User: The target is the RloB domain-containing protein from Pseudactinotalea sp. HY158, possibly a single domain of it: MDPGSVCLVDVDTHTTLKSAIETAQREGIDLLVTRLKFETWLYWHVSESRAAHSTRQLDELMSKHKLLRDGKHLATHFPFASVDDAIRTARAADLSLGSCRCGPDPSSGMPVLVELMRGLTPRT

The starting design is a 64-residue minibinder: MLELLLKLFEKNPELVPLVSSFPESEEEGDLPSAAFRNKKGRKIYIFFNKKTGIIRVVISPKNQ

The predicted pose of the binder on its target:
């Protein structure tokens, strides 16, 4: 078993994501997908809500909670310590959470990466 | 995604930033971006590929 190598991607509307998943499965690469974009993972640090299903809805929620500064940097008050809450929410949103899959809308494979970085065996 | 991800790791108290030489990535075009060490002593290297937009995270095995 090789050292962990993990690739991170967001969902977009291009067909290339499906091809990337197939390639990662064939090559044994841990591909982790966030649907629709990485900000879903960030938002779950302050909320358990799975109600946002568009970029616009997610951007409005990020703005409401003031999680980004200038639209591009994490706010200084971002609750970095709430990562375990985000993990719990992501796993509730996708009971089959794991690598090489695009989960439901919304979902994020980020718990796998966090657990690997902590030196744990991810629950998948 | 890269800038946001790096900030998340920089602020994670379980990770310590490293100034380290990077291992060679298996993928051509991957550029070194950041390195960290976790509480268990494992080194974590982050690469970004501008051509593909993919972030790759390589976690070294724990030495014994």
């Amino acid at each position: 078993m090789d050292p962990g190598s993990v690739c991170l991607v967001d969902v977009d509307t291009h067909t290339t994501l499906k091809s990337a998943i197939e390639t990662a499965q064939r090559e044994g690469i841990d591909l982790l997908v966030t649907r629709l974009k990485f900000e879903t993972w960030l938002y779950w640090h302050v909320s358990e809500s799975r109600a946002a299903h568009s970029t616009r809805q997610l951007d409005e929620l990020m703005s409401k909670h003031k999680l980004l500064r200038d639209g591009k940097h994490l706010a200084t008050h971002f609750p970095f310590a709430s990562v375990d809450d985000a993990i719990r929410t992501a796993r509730a949103a996708d009971l089959s959470l794991g690598s090489c899959r695009c989960g439901p809308d919304p979902s994020s494979g980020m718990p796998v990466l966090v657990e690997l970085m902590r030196g744990l065996t991810p629950r998948t | 995604m890269l800038e946001l991800l790096l900030k998340l790791f920089e602020k994670n108290p379980e990770l310590v930033p490293l100034v380290s030489s990077f291992p060679e990535s298996e993928e051509e075009g991957d550029l070194p971006s950041a390195a960290f060490r976790n509480k268990k002593g494992r080194k974590i290297y982050i690469f970004f590929n501008k051509k593909t937009g993919i972030i790759r995270v390589v976690i070294s095995p724990k030495n014994q």

Where do they meet?

Reply: All structures and binding effects here are computed predictions, not measurements. The binder's first helix lies against a largely hydrophobic target patch around Phe38, Leu42, Leu74, Phe78 and Phe80. Its fourth strand pairs with the target backbone at Gly4, Val6 and Leu8. Other binder residues gather around target Met117, Arg118 and Gly119, at the end of a helix. Each mutant is compared with the template, the best design so far.

User: What's the verdict on Leu4→Asn/Val57→Thr?

Reply: Neutral. Predicted binding is about the same, and the template stays. In the binder's helix, Asn4 gives up leucine's contacts with target Phe38 and His73 but hydrogen-bonds to the backbone of target Lys72 and Leu74, while binder Glu3 bonds to target His73. These polar gains may offset the lost packing. In the binder's strand, Thr57 keeps valine's contacts.

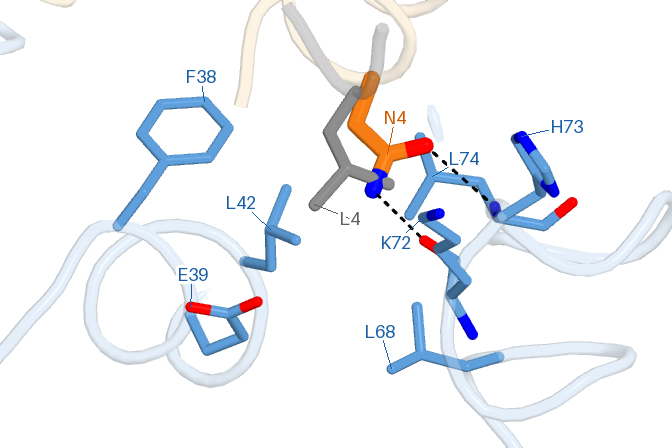
Leu4→Asn, with the old side chain gray, the new one orange, and target residues including Phe38, Lys72, His73 and Leu74 blue. Here and below, any dashes link polar atoms that lie close in one sampled model; only those that persist from model to model count as bonds in the text.

User: What does Asn38→Ala/Arg56→Lys do to the strength of the complex?

Reply: Weakens it, in the prediction. In the template, Asn38 of the second strand hydrogen-bonds to the backbone of target Met117, and Arg56 of the fourth lies against target Cys7. Alanine has no side-chain donor, which may matter, but the mutant can't be placed reliably enough to tell.

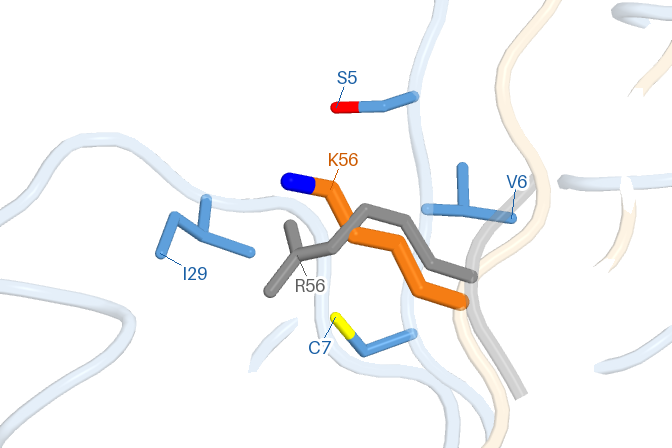
Arg56→Lys beside target Ser5, Val6, Cys7 and Ile29.

User: Any binding benefit from Met1→Phe/Glu14→Tyr?

Reply: None. It's a predicted liability. At the binder's N-terminus, Phe1 keeps target Phe38 but loses target Leu8 and Val9. In a binder loop, Tyr14 still touches target Arg118, but a neutral ring can't replace glutamate's salt bridge. Either substitution could be responsible.

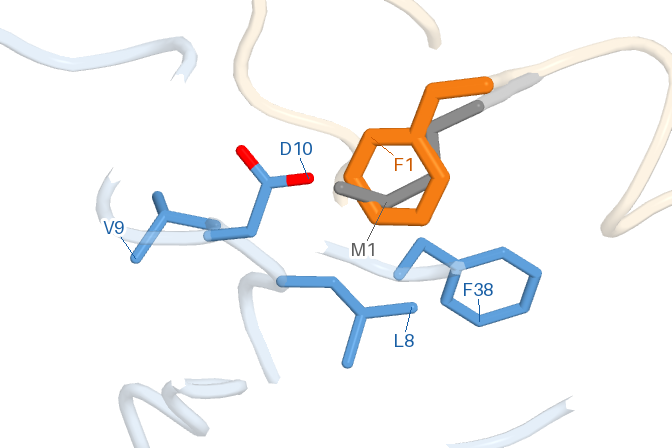
Met1→Phe with target Leu8, Val9, Asp10 and Phe38.

User: Does the Glu3→Asn/Ile55→Val mutant weaken or strengthen the association with the target?

Reply: Strengthens it, as modelled, and this becomes the template. The contacts don't explain why. In the binder's helix, Glu3 only grazes target His73, and Asn3 has no lasting partner. In its strand, Val55 keeps isoleucine's backbone hydrogen bond and packing with target Leu8.

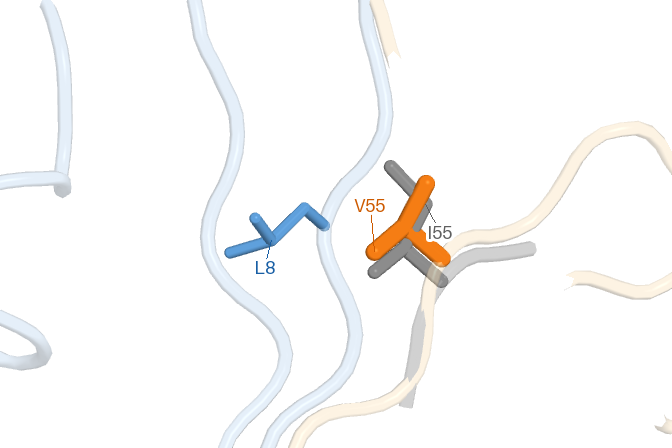
Ile55→Val beside target Leu8.

User: With Met1→Ile/Lys40→Glu, is binding tightened or loosened?

Reply: Loosened, by the look of the prediction. Binder Ile1 lacks methionine's contact with target Val9, and binder Leu5 slips off target Phe38. In a binder loop, Glu40 still touches target Gly119 but loses lysine's hydrogen bond to its backbone, plausibly because a carboxylate can't donate one.

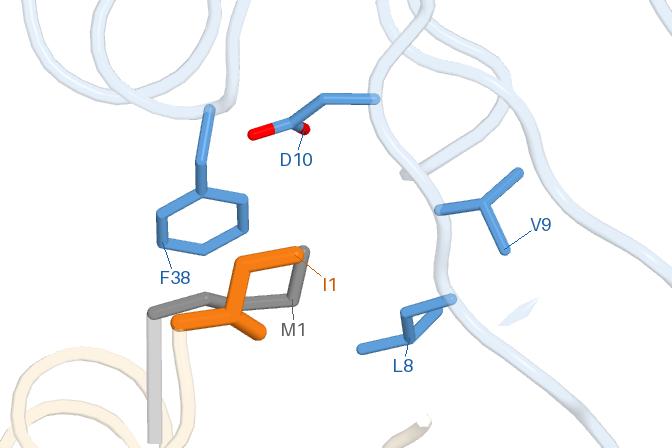
Met1→Ile with target Leu8, Val9, Asp10 and Phe38.

User: Does Lys7→Trp/Val57→Ile disrupt the binder's association with the target?

Reply: Yes, the predicted association is weaker. In the binder's helix, Trp7 trades target Phe80 for His73, and binder Leu4 shifts from target His73 and Leu74 toward Glu39, perhaps to accommodate the ring. Binder Ile57 adds contact with target Leu8, but binder Lys40 loses its hydrogen bond.

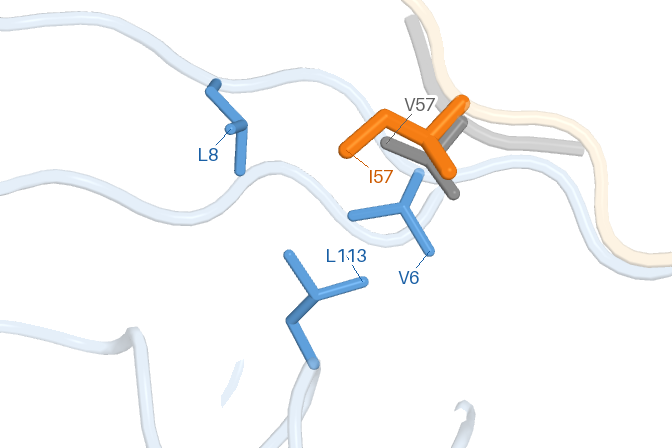
Val57→Ile among target Val6, Leu8 and Leu113.

User: What's the verdict on Met1→Lys/Ile59→Arg?

Reply: Unfavourable, with far weaker predicted binding and no dependable bound structure. The template's Met1 touches target Leu8, Val9 and Phe38, while its Ile59, in the pairing strand, rests on target Leu116 and Met117. Both substitutions bring charge to nonpolar surfaces, where shedding water is probably costly.

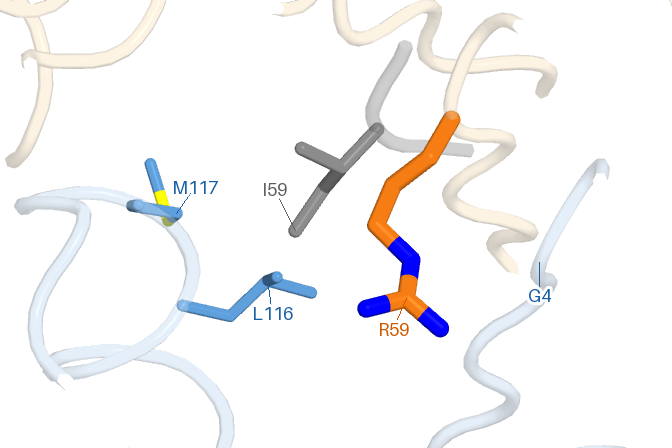
Ile59→Arg near target Gly4, Leu116 and Met117.

User: What does Leu8→Ser/Lys11→Pro/Ile54→Met/Val55→Ala do to the strength of the complex?

Reply: It's predicted to weaken it greatly. Binder Leu8 nestles among target Phe38, Leu42, Leu74, Phe78 and Phe80, a patch that small, polar serine only skims. Binder Pro11 still meets target Phe80 but may strain the helix, and binder Met54 and Ala55 keep their strand partners. Serine is the likeliest culprit, though it isn't tested alone.

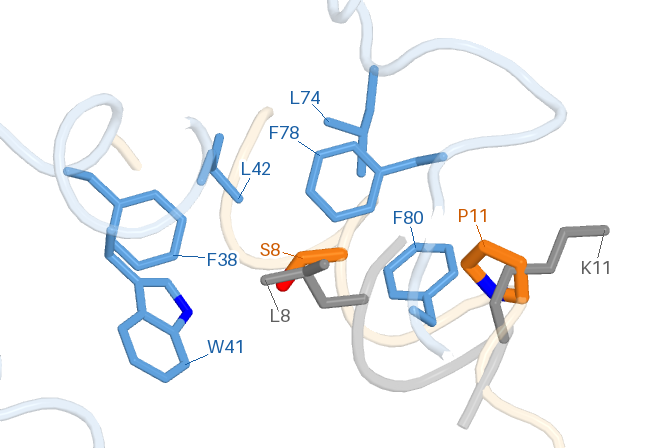
Leu8→Ser/Lys11→Pro facing target Phe38, Leu42, Leu74, Phe78 and Phe80.

User: Any binding benefit from Leu4→Gly/Leu5→Lys?

Reply: None. It's a large predicted liability, and the mutant's placement is uncertain. In the template's helix, Leu4 covers target Phe38, Leu42, His73 and Leu74, and Leu5 meets target Leu8 and Phe38. Glycine removes a side chain and tends to loosen helices, while lysine adds charge, so both may contribute.

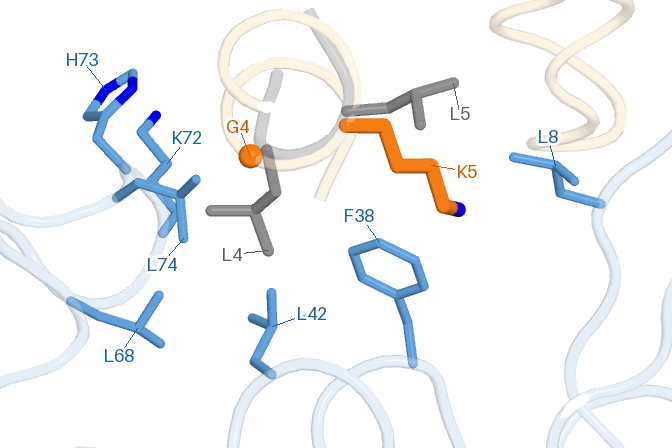
Leu4→Gly/Leu5→Lys with target Leu8, Phe38, Leu42, His73 and Leu74.

User: Does the Leu8→Met/Ile44→Val mutant weaken or strengthen the association?

Reply: Weakens it, as computed. Binder Met8 stays in the hydrophobic patch but exchanges target Phe38 for His45. In the binder's third strand, the shorter Val44 no longer holds target Met117, and the binder's Lys40 hydrogen bond also goes. Shape and reach seem to matter even among nonpolar residues.

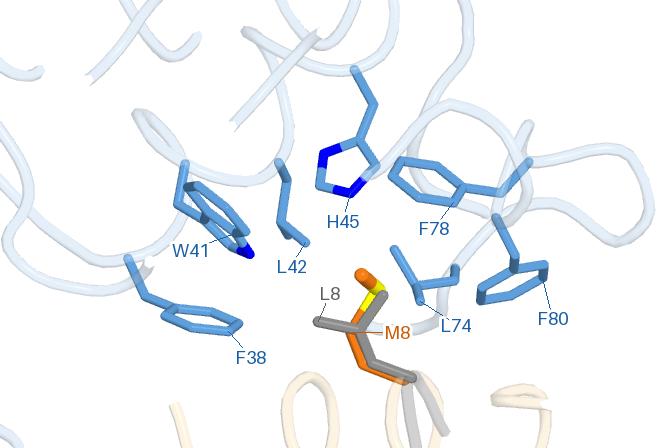
Leu8→Met among target Phe38, Leu42, His45, Leu74, Phe78 and Phe80.

User: With Lys7→Glu/Val57→Ile, is binding tightened or loosened?

Reply: Loosened, going by the model. Binder Glu7 hydrogen-bonds to target His73 and the Leu74 backbone but gives up Phe80. Binder Ile57 again reaches target Leu8, while binder Lys40 leaves target Gly119. The new contacts apparently don't repay the lost ones.

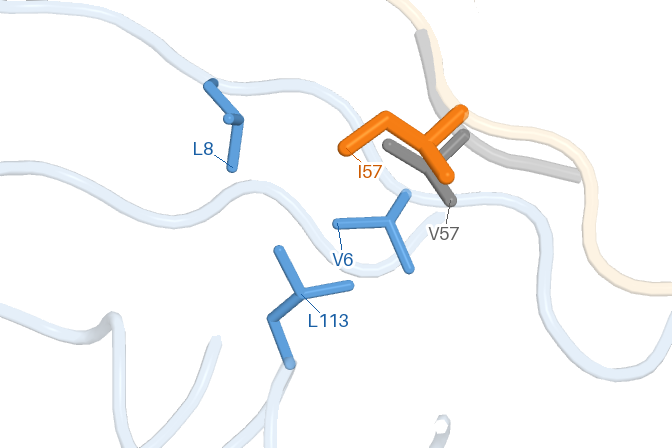
Val57→Ile with target Val6, Leu8 and Leu113.

User: Does Phe9→Met/Asn12→Met/Ser21→Pro/Val58→Ile disrupt the association?

Reply: No, association is predicted to improve, and this is the new template. In the binder's helix, Met9 keeps phenylalanine's contact with target Met117, and Met12 in the following loop joins it where asparagine has no stable partner. Binder Ile58 settles against target Ser5, which valine only brushes, and the binder's loop position 21 stays off the interface. Extra nonpolar cover for target Met117 may help, although binder Ile59 lets go of it and no substitution can be credited alone.

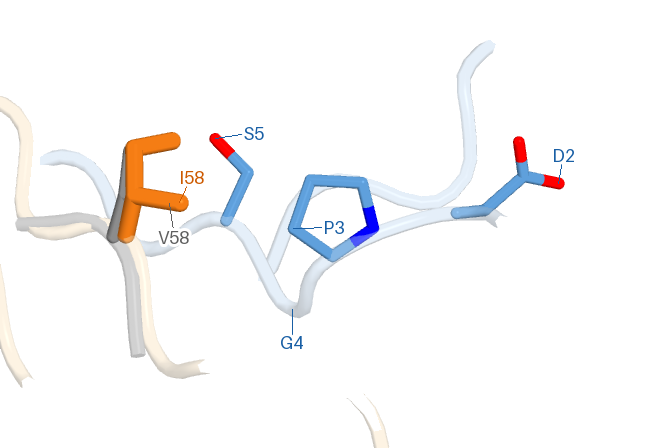
Val58→Ile beside target Asp2, Pro3, Gly4 and Ser5.

User: What's the verdict on Leu5→Lys/Val57→Met?

Reply: Unfavourable, with much weaker binding expected. Binder Lys5 keeps leucine's contacts with target Leu8 and Phe38 but finds no partner for its charge. Binder Met57 keeps its strand pairing and spreads onto target Val6 and Met117. The binder's Met1 contacts and Lys40 hydrogen bond disappear. Unpaired charge or extra bulk could be to blame.

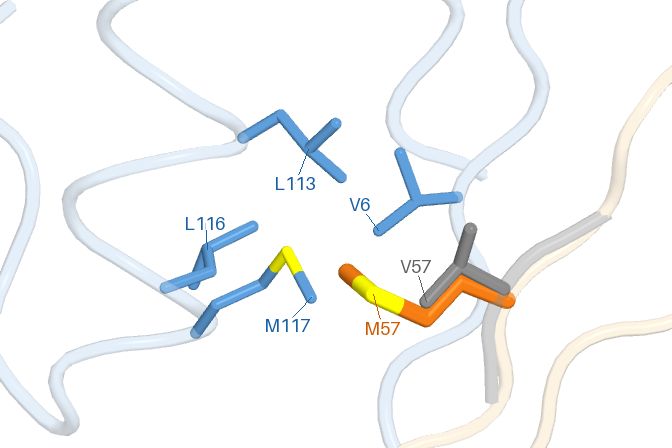
Val57→Met among target Val6, Leu113, Leu116 and Met117.

User: What does Met1→Ile/Leu4→Ala do to the strength of the complex?

Reply: Weakens it, according to the prediction. Binder Ile1 keeps methionine's partners, but binder Ala4 falls short of target Leu68 and His73, and binder Leu5 loses target Phe38. Unlike asparagine at position 4, alanine offers no hydrogen bonds in exchange for lost packing, which may be the difference.

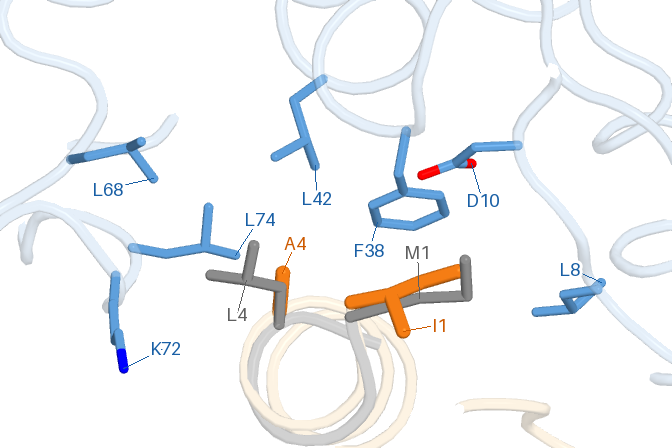
Met1→Ile/Leu4→Ala with target Leu8, Phe38, Leu42, Leu68 and Leu74.

User: Any binding benefit from Leu4→Tyr/Leu5→Lys/Lys11→Arg/Val57→Ala?

Reply: None. Predicted binding is far poorer, with no trustworthy arrangement to inspect. The template's Leu4 and Leu5 flank target Phe38, its Lys11 meets target Phe80, and its Val57 meets target Leu113. Crowding by tyrosine, lysine's charge and a gap left by alanine are all possible causes.

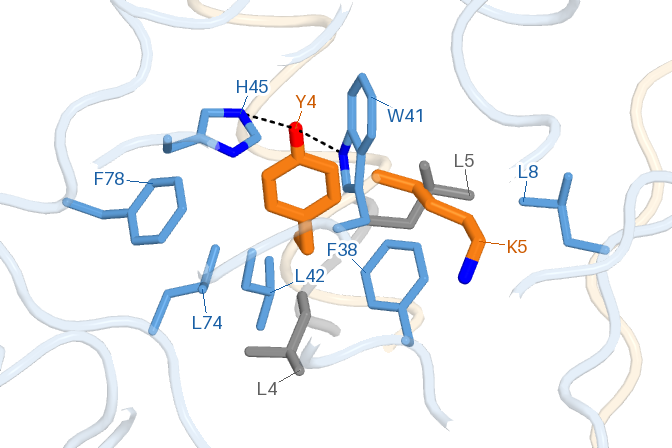
Leu4→Tyr/Leu5→Lys with target Leu8, Phe38, Leu42 and Leu74.

User: Does the Lys7→Glu/Ile59→Val mutant weaken or strengthen the association?

Reply: Weakens it, as modelled. Binder Glu7 again trades target Phe80 for hydrogen bonds to His73 and Leu74. Binder Val59 keeps isoleucine's contacts with target Gly4 and Leu116, though binder Ile58 leaves target Ser5. The mutants replacing binder Lys7 all lose both its Phe80 contact and the Lys40 hydrogen bond, so either loss may count.

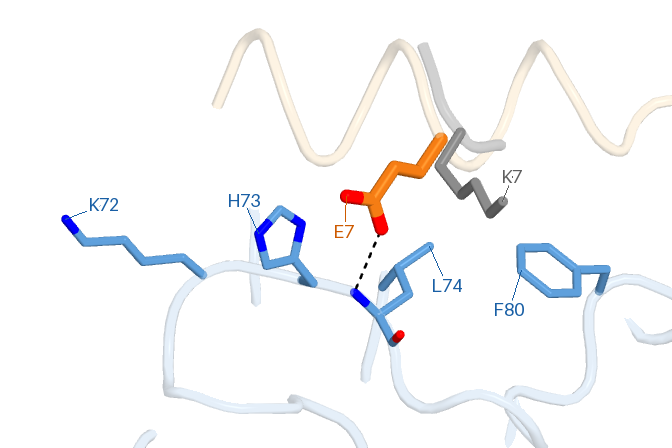
Lys7→Glu near target Lys72, His73, Leu74 and Phe80.

User: With Leu5→Arg/Ser60→Lys, is binding tightened or loosened?

Reply: Tightened, by the look of the model, and this becomes the template. Binder Arg5 leaves target Leu8, stays against Phe38 and forms a salt bridge with target Asp10. The binder's loop position 60 has no lasting contact before or after, and its Met1 and Ile58 lose their packing. The bridge, which isn't seen with lysine at position 5, is the likeliest explanation, though the arginine isn't tested alone.

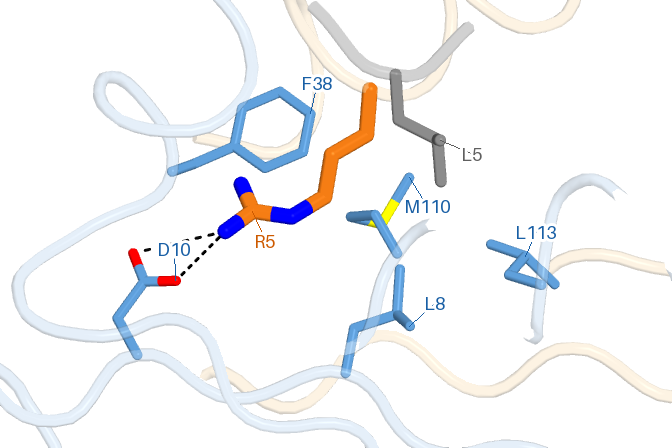
Leu5→Arg with target Leu8, Asp10, Phe38, Met110 and Leu113.

User: Does Lys40→Gln/Ile54→Val disrupt the association?

Reply: No, predicted association is essentially unaffected, and the template stays. Binder Gln40 preserves the hydrogen bond to the backbone of target Gly119, suggesting that a neutral donor suffices. In the binder's strand, Val54 keeps target Cys7 and loses Val9 at no evident net cost.

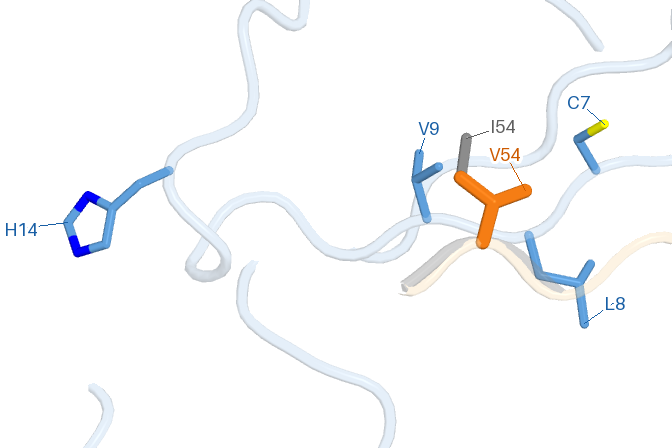
Ile54→Val beside target Cys7, Leu8, Val9 and His14.

User: Which design is best overall?

Reply: The one carrying Glu3→Asn/Ile55→Val, Phe9→Met/Asn12→Met/Ser21→Pro/Val58→Ile and Leu5→Arg/Ser60→Lys. It's predicted to bind far better than the starting design, and its interface is modelled with confidence.

Its sequence is: MLNLRLKLMEKMPELVPLVSPFPESEEEGDLPSAAFRNKKGRKIYIFFNKKTGIVRVIIKPKNQ

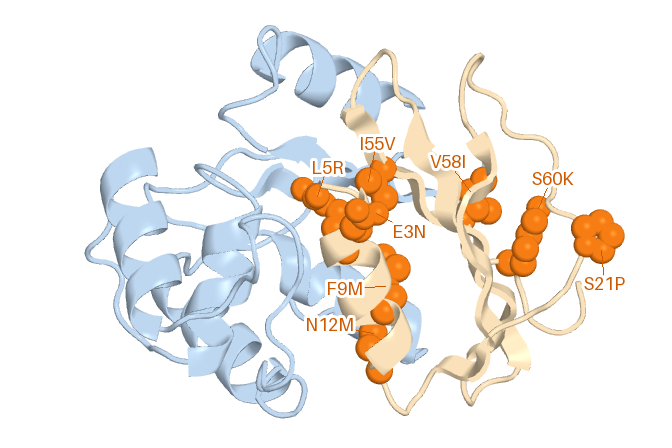
The whole final complex, with the target pale blue, the binder pale orange, and side chains that differ from the start as orange spheres.

User: What does this target want from a binder?

Reply: The substitutions come in groups, so preferences at single positions are inferences. On the binder's helix, the predictions favour Leu8 in the patch around target Phe38, with Leu4 alongside, although a hydrogen-bonding Asn4 appears tolerated. They favour Arg5 reaching target Asp10 and Lys7 lying against target Leu74 and Phe80.

In the pairing strand, they favour compact, branched side chains: binder Val55, Val57 and Ile59, with backbone hydrogen bonds to target Leu8, Val6 and Gly4. Threonine also seems acceptable at 57. Around target Met117, they favour nonpolar cover from binder Met9, Met12, Leu15 and Ile44. That cover is edged by donors at binder positions 38 and 40 for the target backbone, and by binder Glu14 paired with target Arg118.

The predictions argue against tiny side chains at binder positions 4 and 8, extra bulk at 57, and charges that meet nonpolar surface without a partner. They also caution against gaining new contacts at the expense of those with target Phe80 and Gly119.